Q: What surface does this 85-residue minibinder cover on its target, a DUF4369 domain-containing protein from Flavobacterium?

Target: MKRLLLIAFLMVQASLYAQKDCEFSSNFKDSIGTYKETKQKIIYEKVFAGSSSNIFFSLINADGTPVLNFQNIQKSKDFIKATCFDSTSKIYLQLENGKIMTMIISEEGNCGSTVLDQTTGASVRITSANFLFMKNSIEELKKSPISFVRIKYASEMVDYIMKREIVSELSNETSYPQNFFIDHLKCIEE

Starting binder: MLTEEERANARFFLRAMLNRAVNLYYLALSEDEAERLFGSGEEAEERFEELLEALVEYVDENPEETDFSALVARRLNEEIRKVFQ

Here is the predicted structure of the unmutated complex.
Amino acid sequence: MKRLLLIAFLMVQASLYAQKDCEFSSNFKDSIGTYKETKQKIIYEKVFAGSSSNIFFSLINADGTPVLNFQNIQKSKDFIKATCFDSTSKIYLQLENGKIMTMIISEEGNCGSTVLDQTTGASVRITSANFLFMKNSIEELKKSPISFVRIKYASEMVDYIMKREIVSELSNETSYPQNFFIDHLKCIEE
Amino acid sequence: MLTEEERANARFFLRAMLNRAVNLYYLALSEDEAERLFGSGEEAEERFEELLEALVEYVDENPEETDFSALVARRLNEEIRKVFQ
């Protein structure tokens, strides 16, 4: 019966789609080395009264060096206060098991950039910075979801509670902030 | 002046950092503004490679420049100011 064979074929295809593949925004190799960077995932989103703030994480392997990239996009028709990093900046990751992993900034810091989107009339503020993993933190982050992210900016410390799932109000993309490291650290291994 | 190997090394890291920065602007700006700044389709690829080559030339002329992330950010801010004046 052709219908039974079709059902078996579709079930095999569904099994293949259940496997999660790594997504990369950059993945290349040459005589210098290998560079991998995972697709940015939403870690935090706040949308209120025509304004928005999004935090994205991505993971980098730069010729054997693991790096976390932080990106923040803020949009508003009102004033957007600059949020800066400096050389003392850190990210603290609290695991569900209570352990805290500390990440340190790998650069001098910056205050980001502001641009006016003339089509929407909104100001857009963009901030990005790279953070290094401490010894043994990768092994711990692969074993447990994160419940909490604390970011030490240049002049303030801000806490972000990690949701199990975010469906973006802006892009309709789905992300899983609690499982970010569990899901993606394997992608930058060798 | 950079050696051929040093120039290839600079291009390798500048490509990665420029790609990340451009993608961030595509996430941040409306489609119309992103297209005005970076183009679309084949035009976007051509403009990307032109920006990359300009960055490599800059590093070749300024070998003391070691923070490529900051260099990319400065160059993109300059391009944005030119387009959105």

A: It covers a face of beta strands and adjoining loops. Binder helix 1 lies across target F28, Y35, I73 and I126, while helices 2 and 4 meet the target's S113 to T119 stretch. All structures and outcomes here are computed, not measured. Each variant is compared with the reference, the best design so far.

Q: What does A16→W do in binder helix 1?

A: Predicted binding is greatly reduced. The alanine sits against target F28 and Y35, probably leaving no room for tryptophan, and the variant cannot be placed reliably.

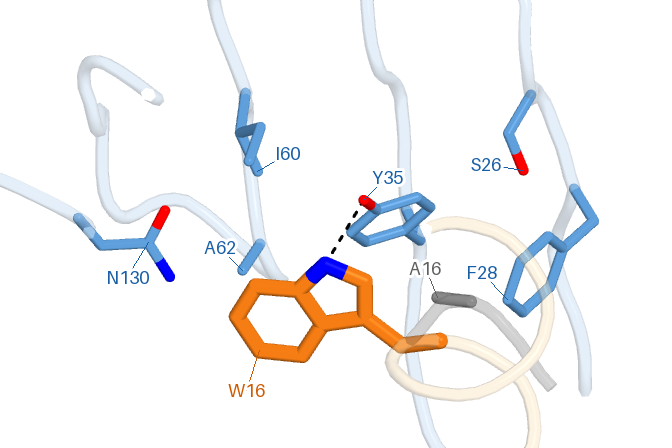
A16→W near target F28 and Y35, with the old side chain gray, the new one orange and target residues blue. These views use one predicted model apiece and draw its polar contacts as dashes; the text counts only contacts that most of the models share.

Q: And L29→R, in the loop after helix 1?

A: It ranks far worse. Leucine rests on target D117 and V124, whereas arginine gives no dependable binding arrangement. A nonpolar side chain may matter more here than a charge complementary to the aspartate.

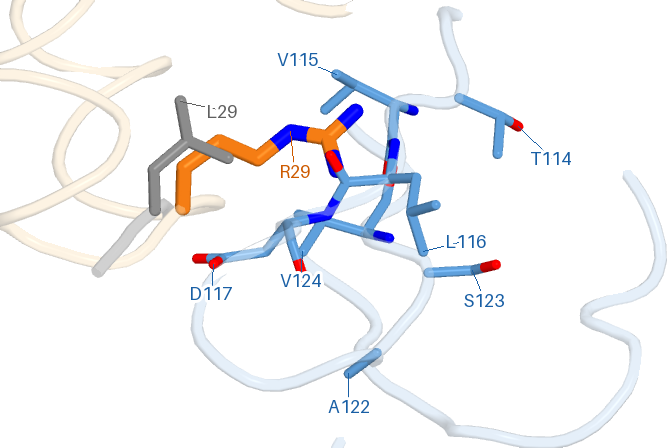
L29→R overlaid on the reference pose, near target D117 and V124.

Q: What about M17→E in helix 1?

A: Predicted binding is improved, making this the reference. Methionine has no lasting target contact, while glutamate just reaches target N130. A polar group may suit that amide, though the contact is faint.

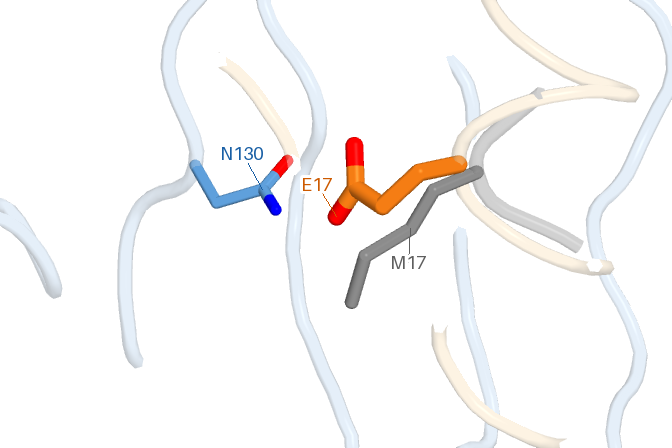
M17→E beside target N130.

Q: How do R15→Q in helix 1 and F84→L in helix 4 fare together?

A: They are predicted to weaken binding greatly. In the reference, the arginine lies on target F28 and the phenylalanine on target Q118. The variant has no trustworthy pose, and either change could be responsible.

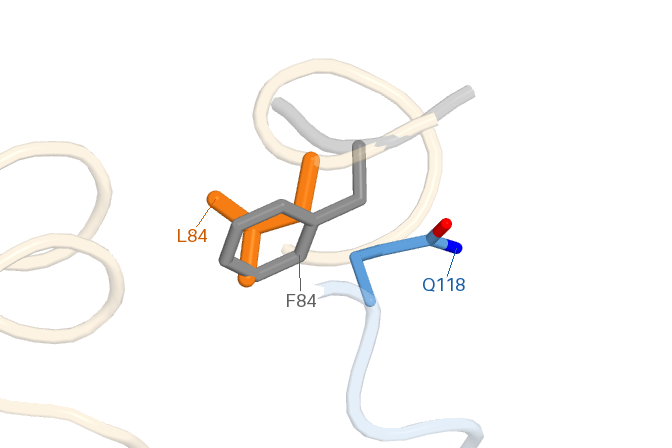
F84→L overlaid on the reference pose, near target Q118.

Q: And D32→E in helix 2?

A: Predicted binding is essentially unchanged, so the reference stays. Neither acid keeps contact with the target, and the charge is the same.

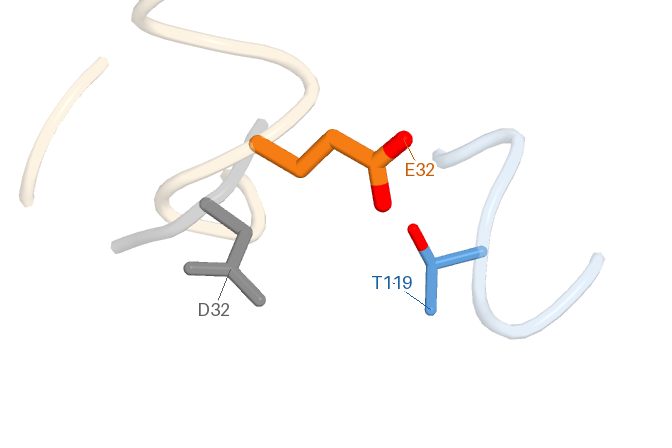
D32→E with target T119.

Q: What happens with N9→E and L24→A, both in helix 1?

A: The variant ranks far better, and both changes carry forward. Glutamate settles against target I32, which asparagine only grazes. Alanine keeps leucine's contacts with target I73 and I126 but gives up Q71.

Binder E17 and Y25 gain hydrogen bonds to target N130 and S113 respectively, and binder R20 meets target N69, although some other contacts lapse. The smaller alanine may let the helix seat better, but neither change is tested alone.

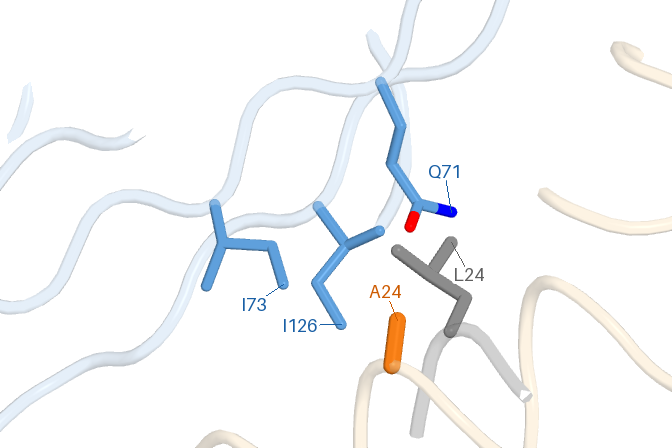
L24→A near target Q71, I73 and I126.

Q: What about A24→F with A70→Y in helix 4?

A: The pair is predicted to destabilize the complex substantially. Phenylalanine keeps target I73 but loses I126, and tyrosine meets target S113, where alanine only skims G109 and N110. The binder shifts, losing its hydrogen bonds from E17 and Y25. Bulk at either position may displace it.

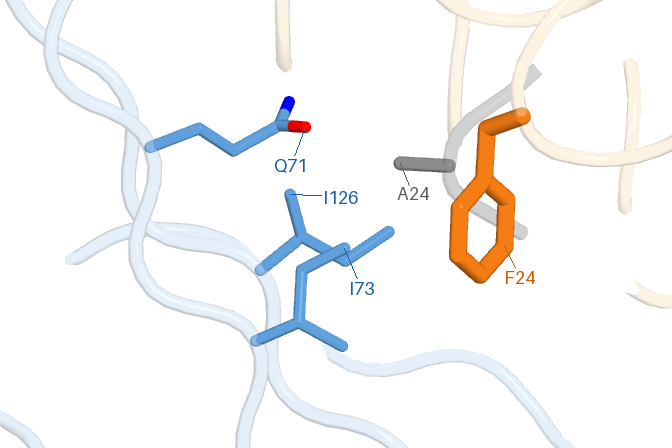
A24→F near target Q71, I73 and I126.

Q: And A21→H in helix 1?

A: It ranks worse. Alanine lightly touches target Q71 and I126, while histidine lies against target S128. Binder F13 gains target Y35, but binder F12 loses target D30, I32 and G33, suggesting that the larger residue disturbs packing further along the helix.

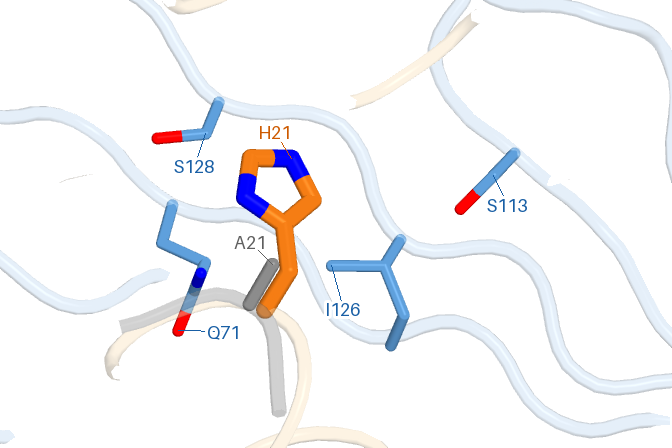
A21→H near target Q71, I126 and S128.

Q: What does F84→R do?

A: It is predicted to strengthen binding and joins the reference. Phenylalanine rests on target V115 at this stage, whereas arginine lies along target Q118 and hydrogen-bonds to the backbone of L116. Its long chain and donor tip seem suited to this polar spot. Binder L27 and A28 also gain contact with target I73, though binder Y25 loses its bond to target S113.

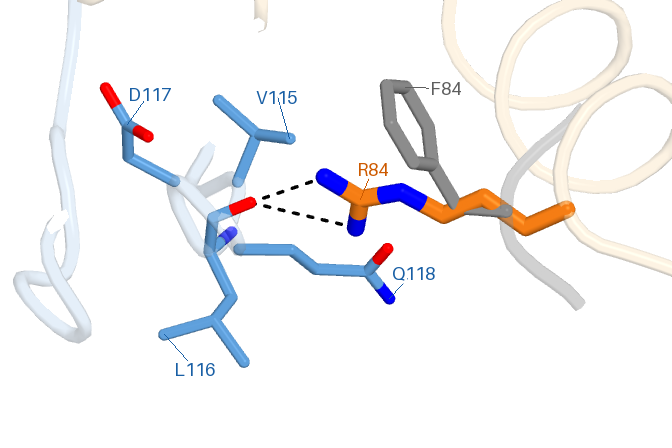
F84→R near target V115, L116 and Q118, with the old binder overlaid on the new pose.

Q: How about A8→E with Y25→R, both in helix 1?

A: Predicted binding is sharply reduced. In the reference, the alanine touches target I32 and the tyrosine covers target V115 and I126. The variant sits differently, with glutamate brushing target Q118 and T119 and arginine on target Y35. Charges may fit the original nonpolar sites poorly, but their effects cannot be separated.

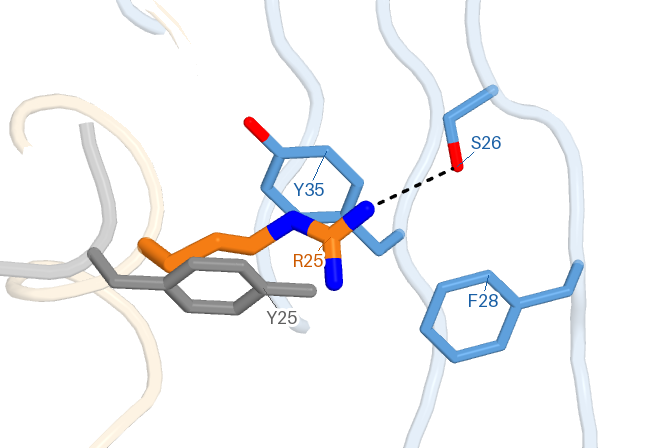
Y25→R near target F28 and Y35, with the old binder overlaid on the new pose.

Q: And R84→Y?

A: This ranks worse. Tyrosine contacts target V115 and Q118 but lacks arginine's bond to the target L116 backbone. Binder Y25 gains hydrogen bonds, apparently too little to offset this and the losses at binder N19 and L27.

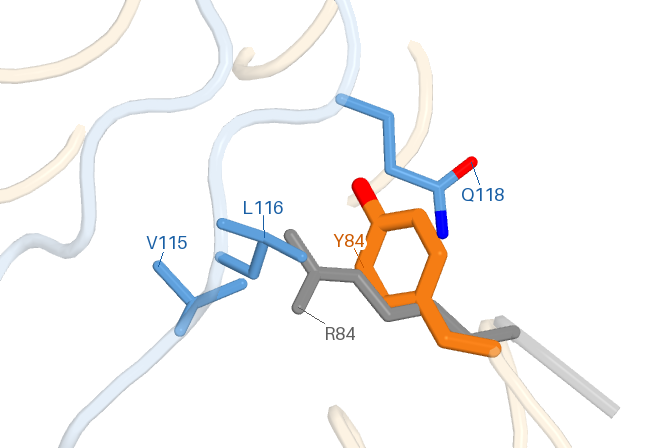
R84→Y near target V115, L116 and Q118, with the old binder overlaid on the new pose.

Q: What about L29→M?

A: It ranks about level, and leucine stays. Methionine keeps target D117 but loses V124. Unlike arginine, it preserves the nonpolar character and approximate size, which may be enough.

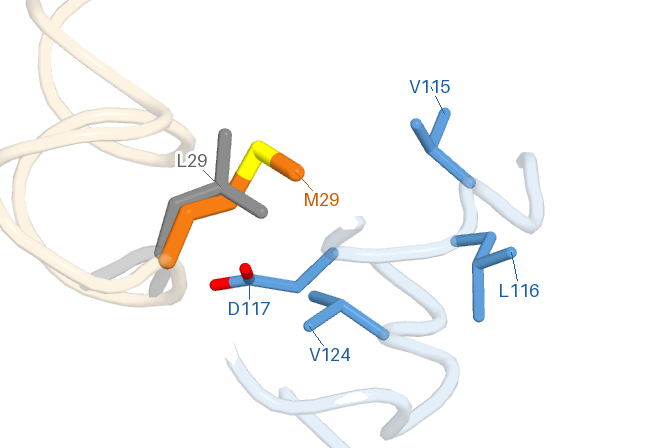
L29→M near target D117 and V124.

Q: What do A8→I and A28→L do in helix 1?

A: Together they greatly reduce predicted binding. Position 8 trades target I32 for a glancing contact with S31. Leucine touches target V124 and I126, but alanine's contact with target I73 and backbone hydrogen bond to K75 disappear. The binder shifts and its L27 loses target F56 and I73, plausibly through crowding by either change.

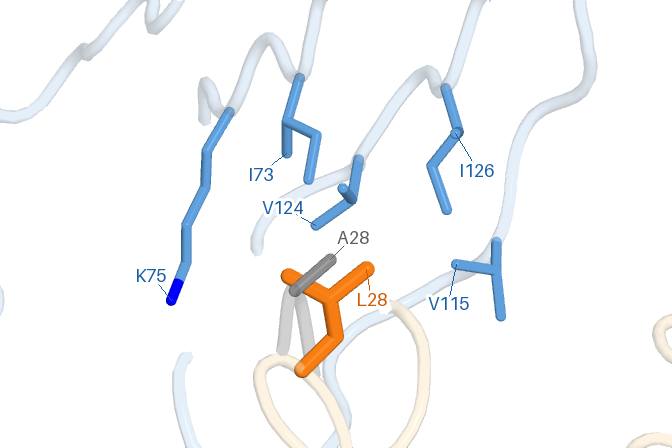
A28→L near target I73, K75, V124 and I126.

Q: And R36→L in helix 2?

A: It ranks far worse. Arginine hydrogen-bonds to target T119, while leucine makes no persistent contact. Binder E33 also loses its bond to that threonine's backbone, so arginine may support a polar network around the target loop.

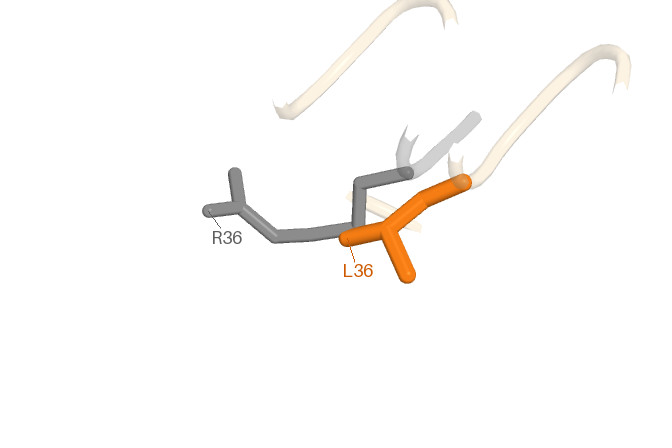
R36→L with the old binder overlaid on the new pose and no target residue close enough to draw.

Q: How does Y25→Q fare with E33→H in helix 2?

A: The combination is predicted to weaken binding greatly. Glutamine scarcely reaches target V115 and I126, which tyrosine covers. Histidine stays against target D117 and Q118 but loses glutamate's hydrogen bonds to Q118 and T119. Either loss could outweigh the relief of removing a negative charge beside the aspartate.

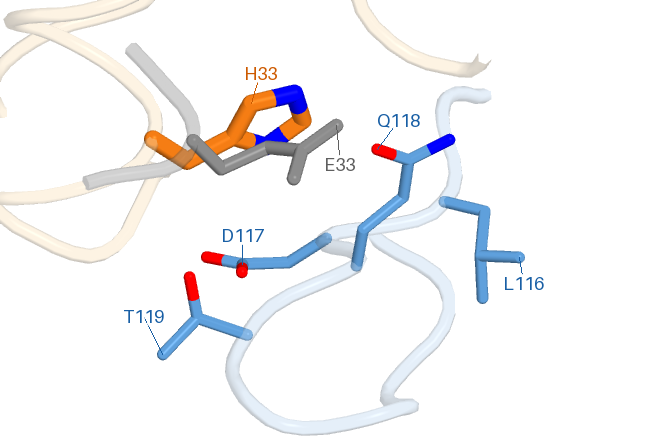
E33→H near target D117, Q118 and T119.

Q: What about D67→E, in the loop before helix 4?

A: Predicted binding is about the same, so aspartate stays. It sits near target E107, while glutamate reaches target E108 and bonds to its backbone. Like charges remain close and binder E33 loses a backbone bond to target T119, perhaps cancelling the gain.

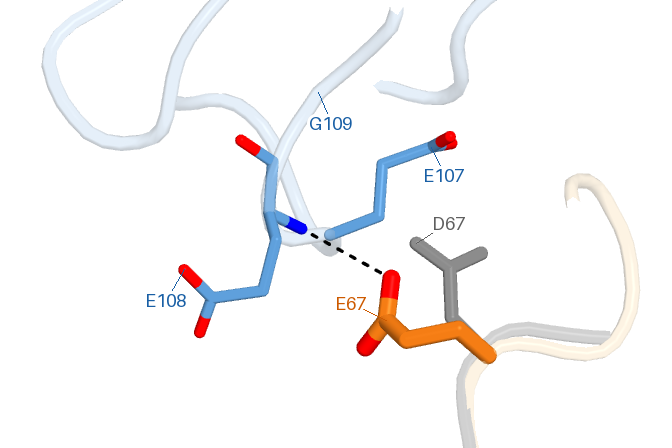
D67→E near target E107 and E108.

Q: And N77→Q in helix 4?

A: The change is predicted to destabilize the complex severely. Asparagine only brushes target S113, yet glutamine leaves the binder's placement uncertain. The contacts do not explain so large an effect.

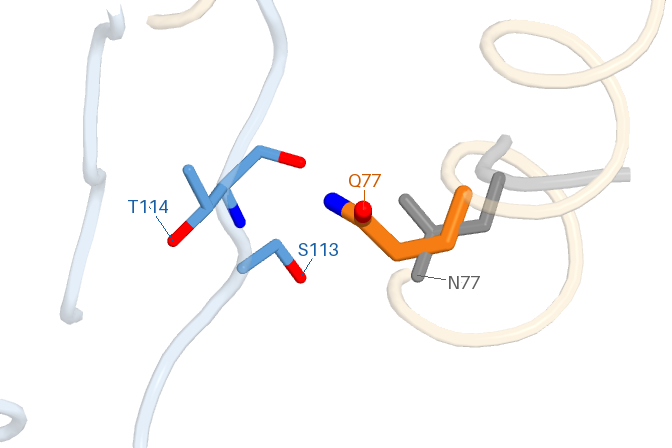
N77→Q overlaid on the reference pose, near target S113 and T114.

Q: What does R84→V do?

A: It ranks far worse. Valine hardly reaches target Q118 and lacks the bond to L116, while binder E33 also loses its hold on target Q118. A short, nonpolar side chain seems unable to replace arginine's reach and hydrogen bonding.

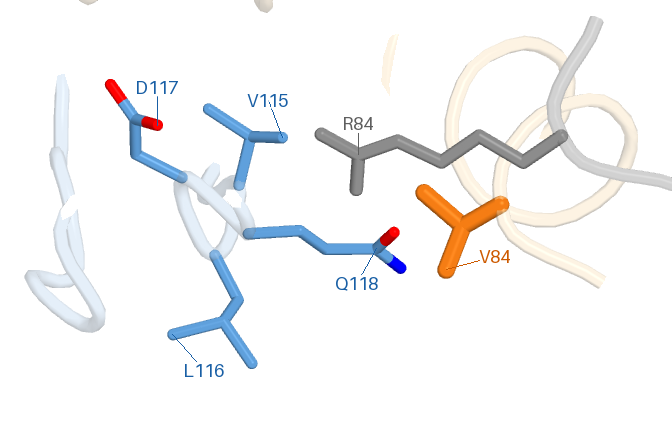
R84→V near target L116 and Q118.

Q: Which design ranks best overall?

A: The one carrying N9→E, M17→E, L24→A and F84→R. It ranks far better than the start, and its interface is predicted with confidence.

Its sequence: MLTEEERAEARFFLRAELNRAVNAYYLALSEDEAERLFGSGEEAEERFEELLEALVEYVDENPEETDFSALVARRLNEEIRKVRQ

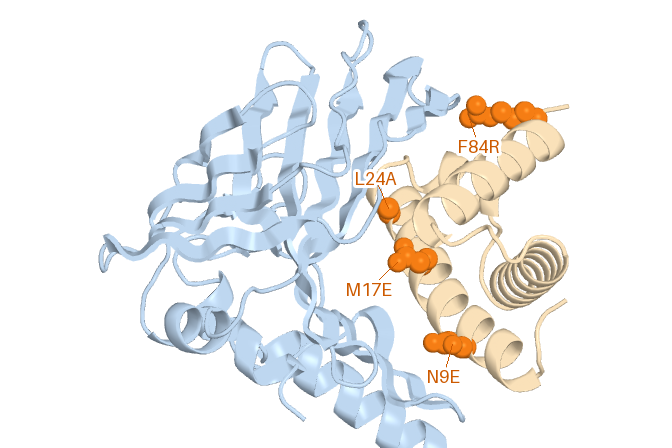
The final complex, with the target pale blue, the binder pale orange and side chains that differ from the start as orange spheres.

Q: What does this target want from a binder?

A: The predictions favor a helix that combines large nonpolar side chains with small ones. Binder F12 covers target F28, I32 and Y35, binder Y25 covers target V115 and I126, and binder L27 meets target F56 and I73. Alanine is favored at binder positions 16 and 21, and probably at 8, 24 and 28, where the evidence comes from paired changes. Binder position 29 accepts leucine or methionine.

Around this core they favor polar partners: binder E17 for target N130, binder R20 for a salt bridge with target E37, binder S30, E33 and R36 for target D117 to T119, and binder R84 for the target L116 backbone. Binder positions 32 and 67 tolerate either acid.

They disfavor bulk at those alanines, arginine at binder position 29, glutamine at 77, and replacing the binder's arginines at 36 and 84 with more hydrophobic residues.